Student: The target is the tail assembly chaperone from Kairosalinivirus: MADYEIQGYEFNLVPRTKANIDSVQSIIEDNEEKRRKMIQFVQDLAEDKDDPTDLDTDEAEAKAKEELGYAEVMNQWELRRAIFKEALSGPTDQLDMEQVTWDQLEEVRTDFLPPSMRYLDVLDAS

The starting nanobody, numbered sequentially along its chain, is: DVQLVESGGGLVQPGGSLRLSCAASESVFIFSNLAWYRQGPGEQRELVAVISVNGTIKYADSVKGRFTISRDNAKNMVYLLMSNLRPEDTAVYYCNRYRKEPWGQGTQVTVSS

Modelled complex:
């Protein structure tokens, strides 16, 4: 019996091995690190200005992406879609991801990584 | 694609307080200086307050000491806490990237006895 049926396809959670947990957790941690580094980079550029509001933030964003080599910082939808695809065994490439709801994404995320298991991520986040 | 959404406007008596909220998309919030503007009846749109990406704040002289702008990077929110409101603060208030277009619909603040 499948754990989920979505758009006529069947899916199961991947087993919660250390490797699979680490794989999903690394998606979260890598994205948060990229985000923190980009925010810090732009803030440093603003601190070099006599008036930080004079910083052209479109130019600063482009410079941050170029200097840090980050092609993609995922927003909260993209992050959850990446977790969803990593946490499921099944034909996720057959889904219309635009029709997968926030609640469906969040159900898979919390089913795979309940809050008690994510405590270790908080210890490394600082 | 909606980038910024204002809320929290309403009717308030002179001397009252009101907090406006602005929800921003992830990329807009991370990289933008964010500002509140207002436009009263028959008036030009004017800057009220700006907060830079590094937290530097500037206010229009007309609101200094009464309004507080803040940003919450964890929630992608910008706030404008308005205190000691006066009838001349009546306007549509807009949240936007500083010196950028386009403008949203804004949120109406009416200060009337």
């Amino acid at each position: 019996m499948a754990d989920y049926e979505i758009q006529g396809y069947e899916f199961n959670l991947v087993p919660r091995t250390k490797a699979n947990i680490d794989s999903v957790q690394s998606i979260i941690e890598d994205n948060e690190e990229k985000r923190r580094k980009m925010i810090q980079f732009v803030q440093d550029l603003a601190e070099d200005k006599d008036d930080p509001t004079d910083l052209d933030t479109d130019e600063a964003e482009a410079k941050a992406k170029e200097e840090l080599g980050y092609a993609e910082v995922m927003n909260q939808w993209e992050l959850r879609r990446a977790i969803f695809k990593e946490a499921l065994s099944g034909p996720t490439d057959q889904l219309d991801m635009e029709q997968v709801t926030w609640d469906q994404l969040e159900e898979v995320r919390t089913d795979f990584l309940p809050p008690s298991m994510r405590y270790l991520d908080v210890l490394d986040a600082s | 694609d909606v980038q910024l959404v204002e809320s929290g406007g309403g009717l308030v008596q002179p001397g009252g307080s009101l907090r406006l909220s602005c929800a921003a998309s992830e990329s807009v919030f991370i990289f933008s200086n964010l500002a509140w503007y207002r436009q009263g009846p028959g008036e030009q749109r004017e800057l009220v307050a700006v907060i830079s990406v590094n937290g530097t704040i500037k206010y229009a002289d007309s609101v200094k000491g009464r309004f507080t702008i803040s940003r919450d990077n964890a929630k992608n929110m910008v706030y404008l806490l308005m205190s000691n409101l006066r009838p001349e603060d009546t306007a549509v208030y807009y949240c936007n990237r500083y010196r950028k277009e386009p403008w949203g619909q804004g949120t109406q603040v009416t200060v009337s006895s």

Tutor: All the structures and binding outcomes we discuss are computed, not measured.

Student: What does F31M/K58R do in the first round?

Tutor: Predicted affinity is about the same, so the starting design remains the parent. In CDR1, F31 lies against target M38, V42 and E61, with a backbone hydrogen bond to T57. Methionine loses that bond and trades V42 for I39, but still offers a hydrophobic side chain. In CDR2, arginine preserves K58's salt bridge to target D51 and hydrogen bond to T53.

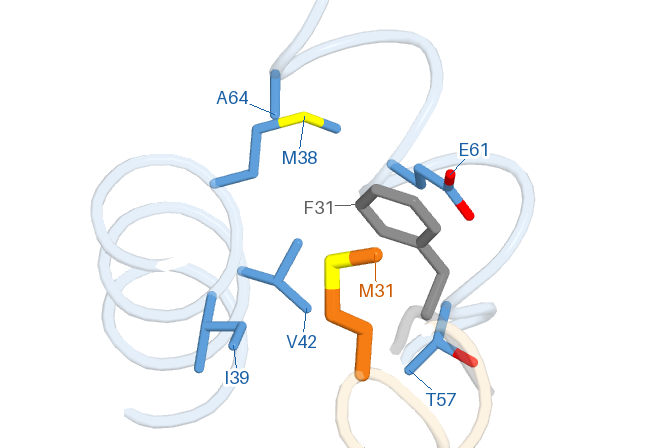
F31M beside target M38, I39, V42, T57, E61 and A64, with the old side chain gray, the new one orange and target residues blue. The close-ups each come from a single predicted structure, whose polar contacts are dashed; some don't hold up in repeat predictions, and the text doesn't count them.

Student: And N33W/V53Y/K58N?

Tutor: It scores far below the parent, and no reliable binding mode emerges. In the parent, binder N33 hydrogen-bonds to the backbone of target T53 and L55, while binder V53 rests on target V42. Two large rings may crowd these spots, and asparagine cannot form K58's salt bridge.

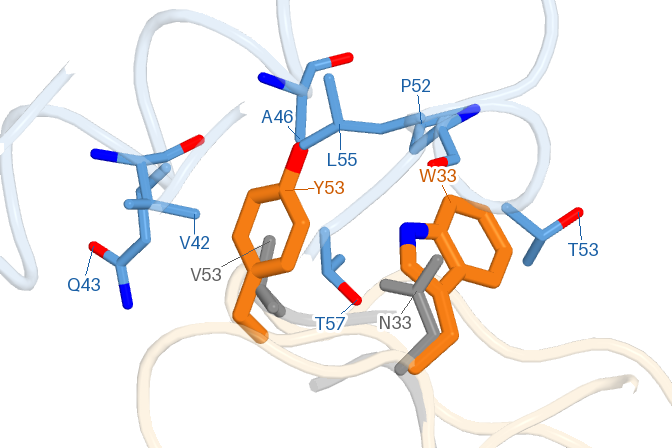
V53Y and N33W, overlaid on the parent's pose, near target V42, Q43, T53 and L55.

Student: What about S32D/K58F/K100R?

Tutor: Predicted affinity is lower, and the placement is uncertain. Binder S32 only grazes target T57, while K100 in CDR3 pairs with target D56 and D58. Arginine keeps that charge, so I would sooner suspect the added acid near an acidic surface, or the loss of K58's charge.

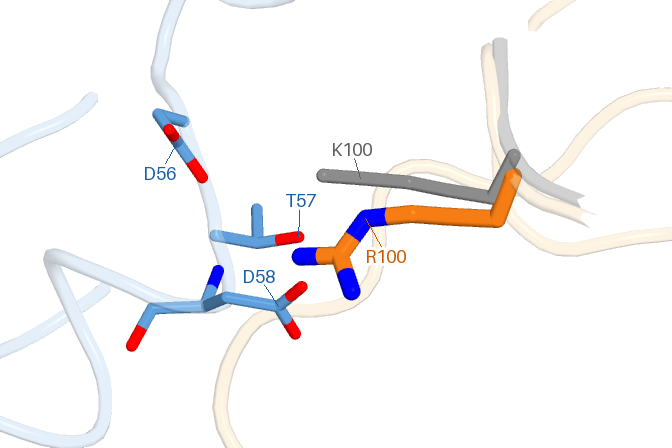
K100R, overlaid on the parent's pose, beside target D56, T57 and D58.

Student: How does S32F/N33L fare?

Tutor: Below the parent, with no dependable pose. Leucine is about the size of asparagine, but its side chain cannot hydrogen-bond to the target's backbone. Phenylalanine also adds bulk where serine made little contact. Either could be responsible.

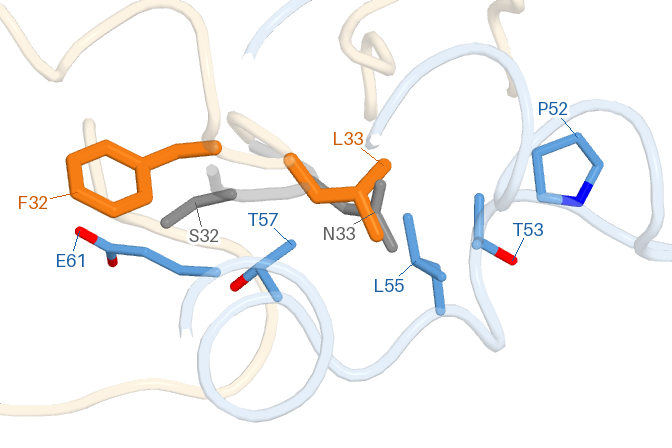
N33L and S32F near target P52, T53, L55, T57 and E61.

Student: Next is N33V/V53Y.

Tutor: This scores below the parent, and its position on the target is unresolved. Valine gives up N33's hydrogen bonds. Tyrosine may be too large for binder position 53, where the backbone comes close enough to bond with target Q43.

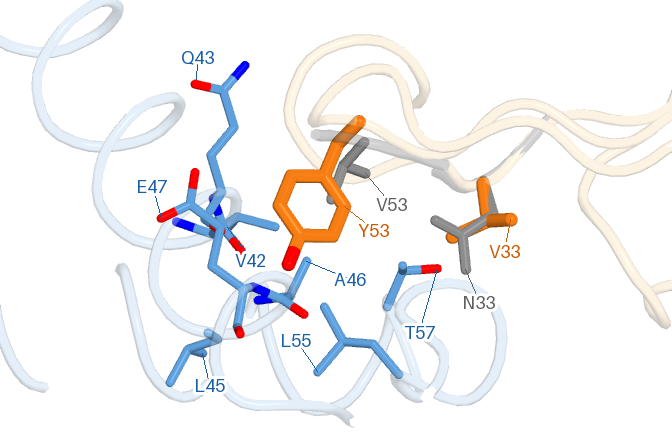
V53Y and N33V, overlaid on the parent's pose, near target V42, Q43, A46, L55 and T57.

Student: What happens with V50I/V53P/N54G, all in CDR2?

Tutor: Predicted affinity is lower, without a trustworthy pose. In the parent, binder V50 touches target T53, and binder N54 lies against target Q43, A46, E47 and P52. Glycine removes that side chain, and proline next to glycine could reshape the loop that carries binder V53 onto the helix.

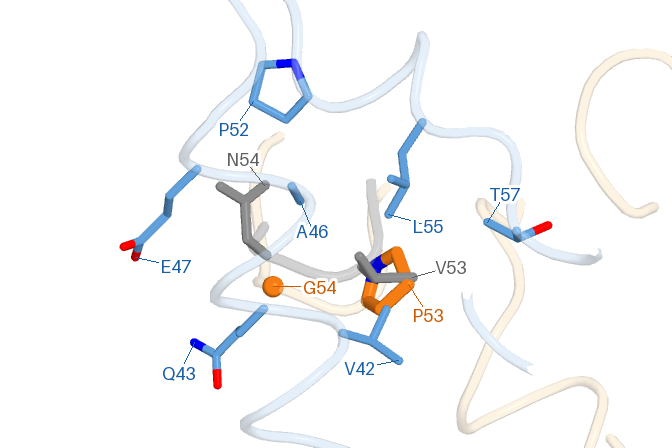
V53P and N54G near target V42, Q43, A46, E47 and P52.

Student: And N33H alone?

Tutor: It scores above the parent and takes its place. Histidine keeps the hydrogen bond to the backbone of target L55, switches the other from T53 to P52, and lays its ring against T53 and T57. Binder K58 also gains packing on target T53, though binder R99 loses its salt bridge to target D54. The benefit probably comes from combining hydrogen bonding and packing in one compact side chain.

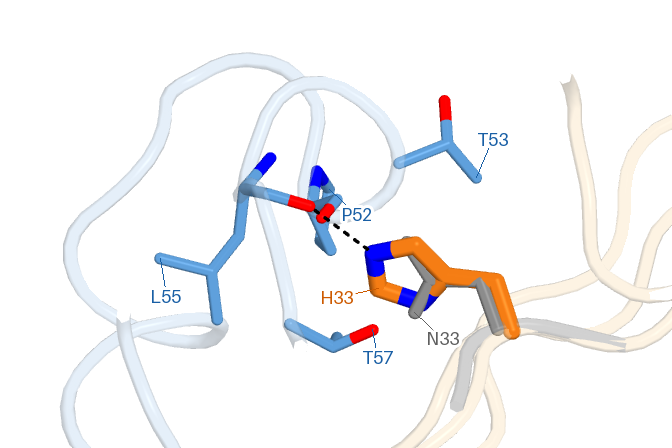
N33H beside target P52, T53, L55 and T57.

Student: From that parent, what does H33N/N54D/K58R give?

Tutor: Much lower predicted affinity, and no convincing pose. The reversion removes the histidine ring. Binder N54 hydrogen-bonds to target E47 in this parent, so aspartate would put two negative charges together, a plausible further cost.

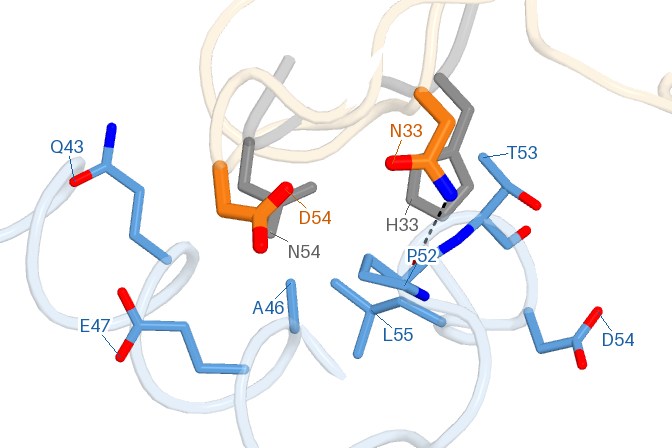
N54D and H33N near target Q43, E47, P52, T53 and L55.

Student: How about H33Y/V50H?

Tutor: That lands far below the parent, with the binder's placement in doubt. Binder H33 and V50 both contact target T53, so enlarging both may overfill the space. Tyrosine also holds its polar group farther out, probably beyond where histidine meets the target's backbone.

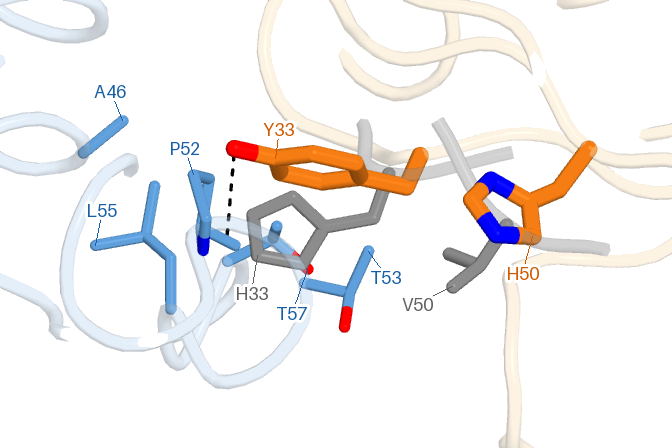
H33Y and V50H near target P52, T53, L55 and T57.

Student: And F31Y/S32W/S52Y?

Tutor: Predicted affinity is far lower, and the model finds no reliable arrangement. Binder F31 already covers target M38, I39, V42 and E61. Binder S32 only brushes target T57, and binder S52 target P52 and T53. Light contact need not mean spare room for rings, though the three mutations cannot be separated.

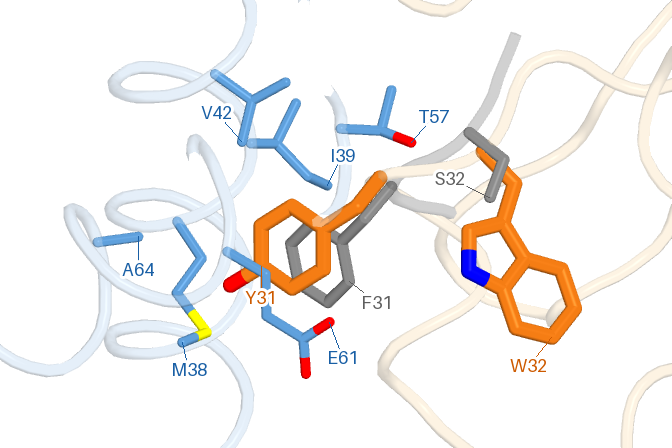
F31Y and S32W near target M38, I39, V42, T57 and E61.

Student: What comes of I30V/S52Y/Y98K?

Tutor: A score far below the parent's, again without a settled pose. Shortening I30 looks mild, since it hardly reaches target R35 and I39. Lysine removes the Y98 ring from target T53. S52Y appears in both this round and the previous one, which makes it suspect without isolating it.

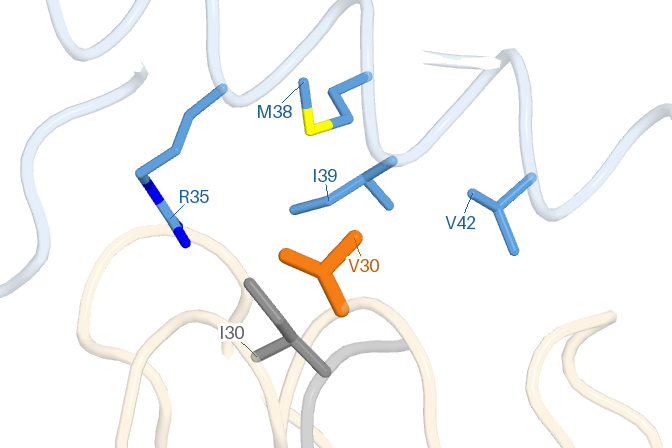
I30V beside target R35, M38, I39 and V42.

Student: What does E26D/F31M do?

Tutor: Predicted affinity is essentially unchanged, and the parent stays. Binder E26 has a salt bridge to target R35 and a hydrogen bond to the backbone of Q76, whereas the shorter aspartate makes no lasting contact. M31 keeps target M38, I39 and E61, but loses V42 and the backbone bond to T57. This suggests that E26's salt bridge is dispensable.

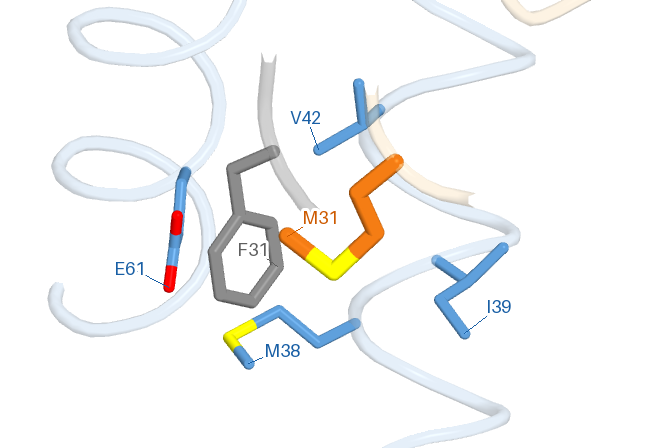
F31M beside target M38, I39, V42 and E61.

Student: And H33N/T56S/K58R?

Tutor: It scores far below the parent, with no clear pose. Serine trims binder T56, which rests on target P52, and arginine keeps K58's charge. Losing histidine's packing on target T53 and T57 probably contributes, but the starting design also has N33, so the contacts don't fully explain so large a drop.

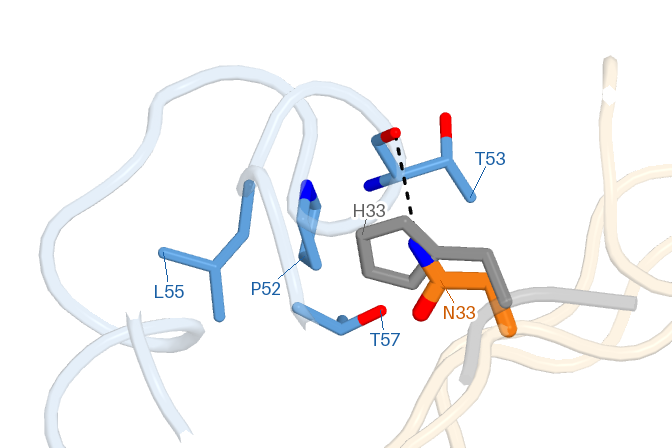
H33N beside target P52, T53, L55 and T57.

Student: How does I30N/F31W turn out?

Tutor: Predicted affinity is higher, and this becomes the parent. Where isoleucine made only glancing contact, N30 hydrogen-bonds to target R35 and packs against R35 and I39. W31 keeps phenylalanine's four packing partners and extends to target V73, though the backbone bond to T57 goes. Binder E26 exchanges its salt bridge for a hydrogen bond to target N75, and binder V53 gains packing on target Q43. A broader ring on a largely hydrophobic patch makes sense, as does a polar partner for arginine, but neither mutation can take sole credit.

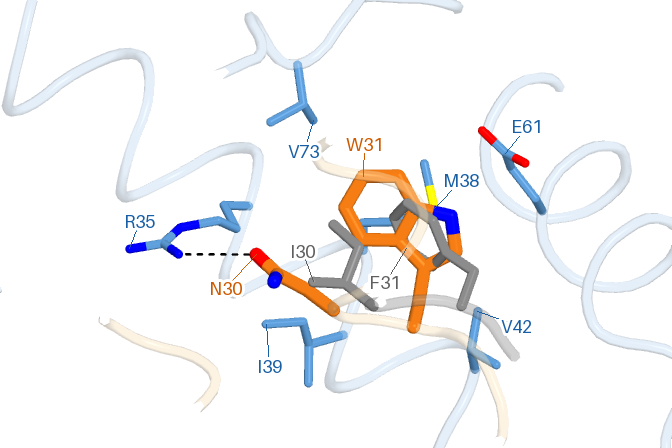
F31W and I30N near target R35, M38, I39, V42, E61 and V73.

Student: What about W31Q by itself?

Tutor: The variant falls far below the parent. Of tryptophan's five packing partners, glutamine retains only target I39, and regaining the backbone bond to T57 does not compensate. Binder E26 and N30 lose their hydrogen bonds to target N75 and R35, and binder N54 leaves target Q43. I infer that hydrophobic bulk here both covers the patch and steadies other contacts.

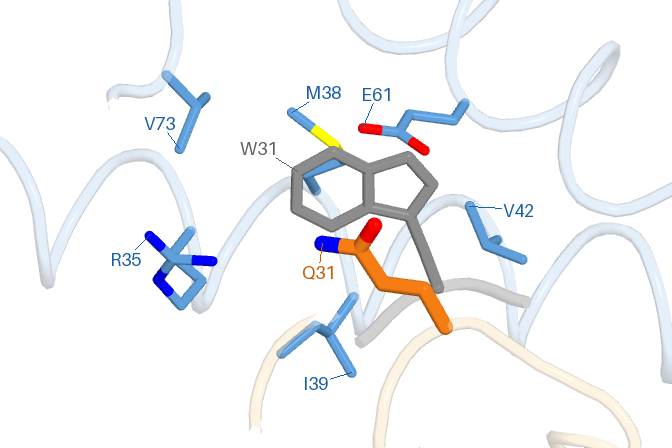
W31Q among target R35, M38, I39, V42, E61 and V73.

Student: Next comes N54G/R97H.

Tutor: Predicted affinity is much lower, and the binder shifts on the target. Binder N54 lay against target Q43, A46, E47 and P52, but glycine only skims Q43. In CDR3, R97 had a salt bridge to target D58, while the shorter, mostly neutral histidine holds no steady contact. E26's bond to target N75 disappears too. Either mutation could have loosened the fit.

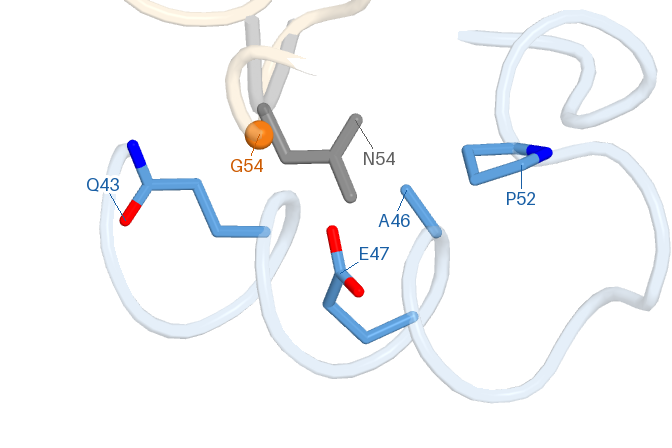
N54G near target Q43, A46, E47 and P52.

Student: And H33M alone?

Tutor: It scores far below the parent, and no pose is dependable. Methionine has similar bulk but cannot reproduce histidine's hydrogen bonds to the backbone of target P52 and L55, or its flat ring. As this is a single mutation, it is good evidence that filling the space is not enough.

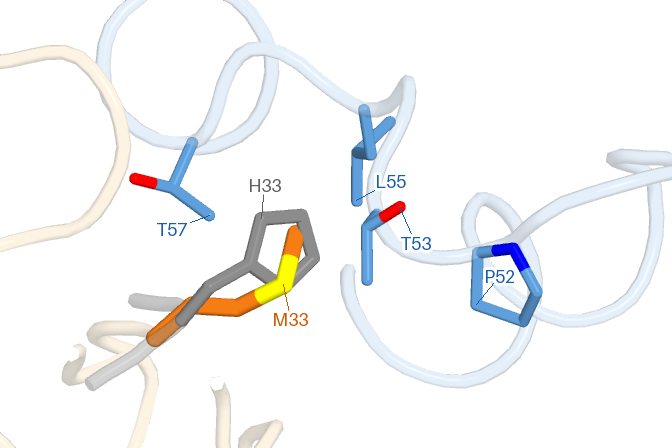
H33M beside target P52, T53, L55 and T57.

Student: What does S27P/T56S/I57T give?

Tutor: Higher predicted affinity, so all three are carried forward. Binder S27 hydrogen-bonded to the backbone of target M74; proline instead sits against V73 and N75, and may stiffen CDR1. Binder S56 has less contact with target P52 than threonine did, and binder N54 loses target A46 and P52. Binder position 57 has no steady contact before or after. Proline is the most visible explanation, but it is not tested alone.

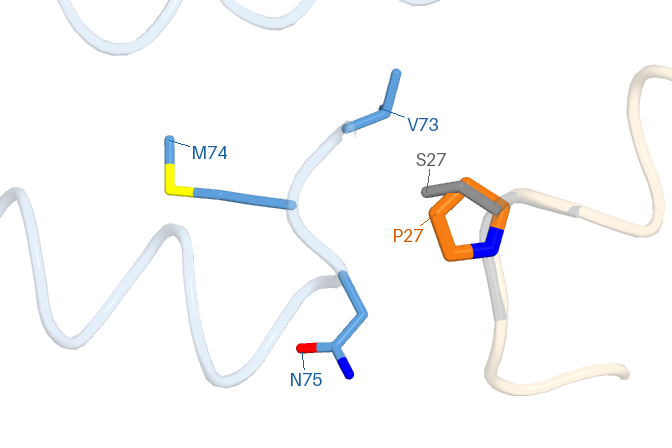
S27P beside target V73, M74 and N75.

Student: And H33I/N54Y?

Tutor: Against the new parent, predicted affinity is far lower. Isoleucine still touches target T53 and T57 but loses both hydrogen bonds to the backbone. Binder Y54 adds target E47 to its contact with Q43, and binder S52 gains target P52, while binder K58 loses its packing on target T53. Given H33M, the missing hydrogen bonds are the likelier cause, although tyrosine may contribute.

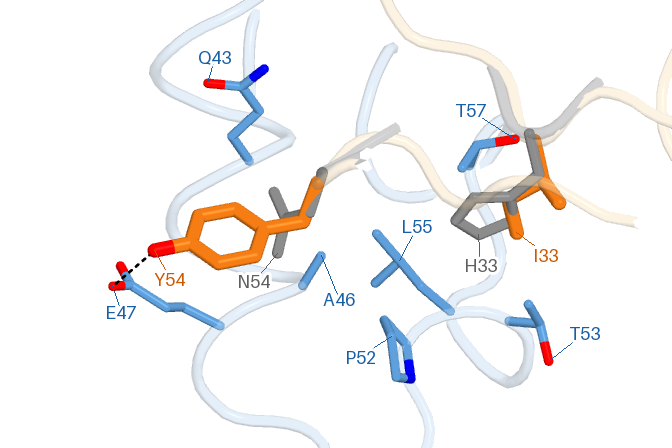
H33I and N54Y near target Q43, E47, P52, T53, L55 and T57.

Student: Which design is best overall?

Tutor: The one carrying S27P/I30N/F31W/N33H/T56S/I57T. It scores far above the starting design, and its interface is predicted with confidence.

Its sequence is: DVQLVESGGGLVQPGGSLRLSCAASEPVFNWSHLAWYRQGPGEQRELVAVISVNGSTKYADSVKGRFTISRDNAKNMVYLLMSNLRPEDTAVYYCNRYRKEPWGQGTQVTVSS

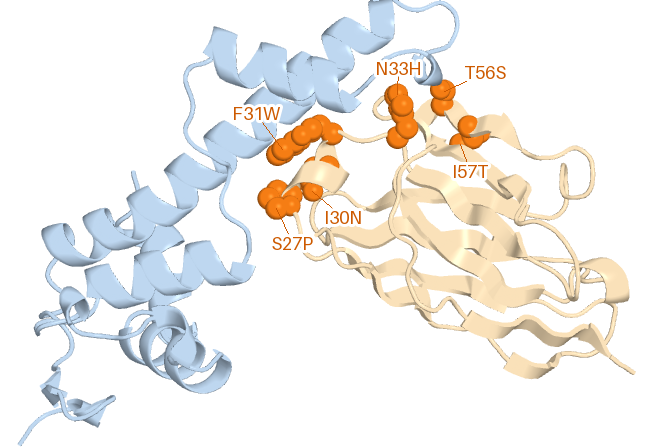
The whole final complex, with the target pale blue, the binder pale orange and side chains that differ from the start as orange spheres.

Student: So what does this target want from a binder?

Tutor: The predictions favor two anchors in CDR1, both supported by single mutations. Binder position 31 wants a large hydrophobic side chain over target M38, I39 and V42. In the best design, tryptophan also reaches R35 and V73 and hydrogen-bonds to E61. Position 33 wants a compact side chain that can hydrogen-bond to the target's backbone around P52 to L55, with histidine preferred to asparagine.

The evidence for the surrounding positions comes from combined mutations and is less certain. The predictions favor P27 against target V73 and N75, a polar N30 facing target R35, and binder V53 and N54 on the helix around target V42 and Q43. They favor keeping positive charge on binder K58, opposite target D51, and on R97 and K100, opposite target D58, with Y98 resting on target T53.

They argue against glutamine at binder position 31 and purely hydrophobic residues at 33. More tentatively, they disfavor large rings at 32, 33, 52 and 53, glycine at 54, and new acids beside the target's acidic residues.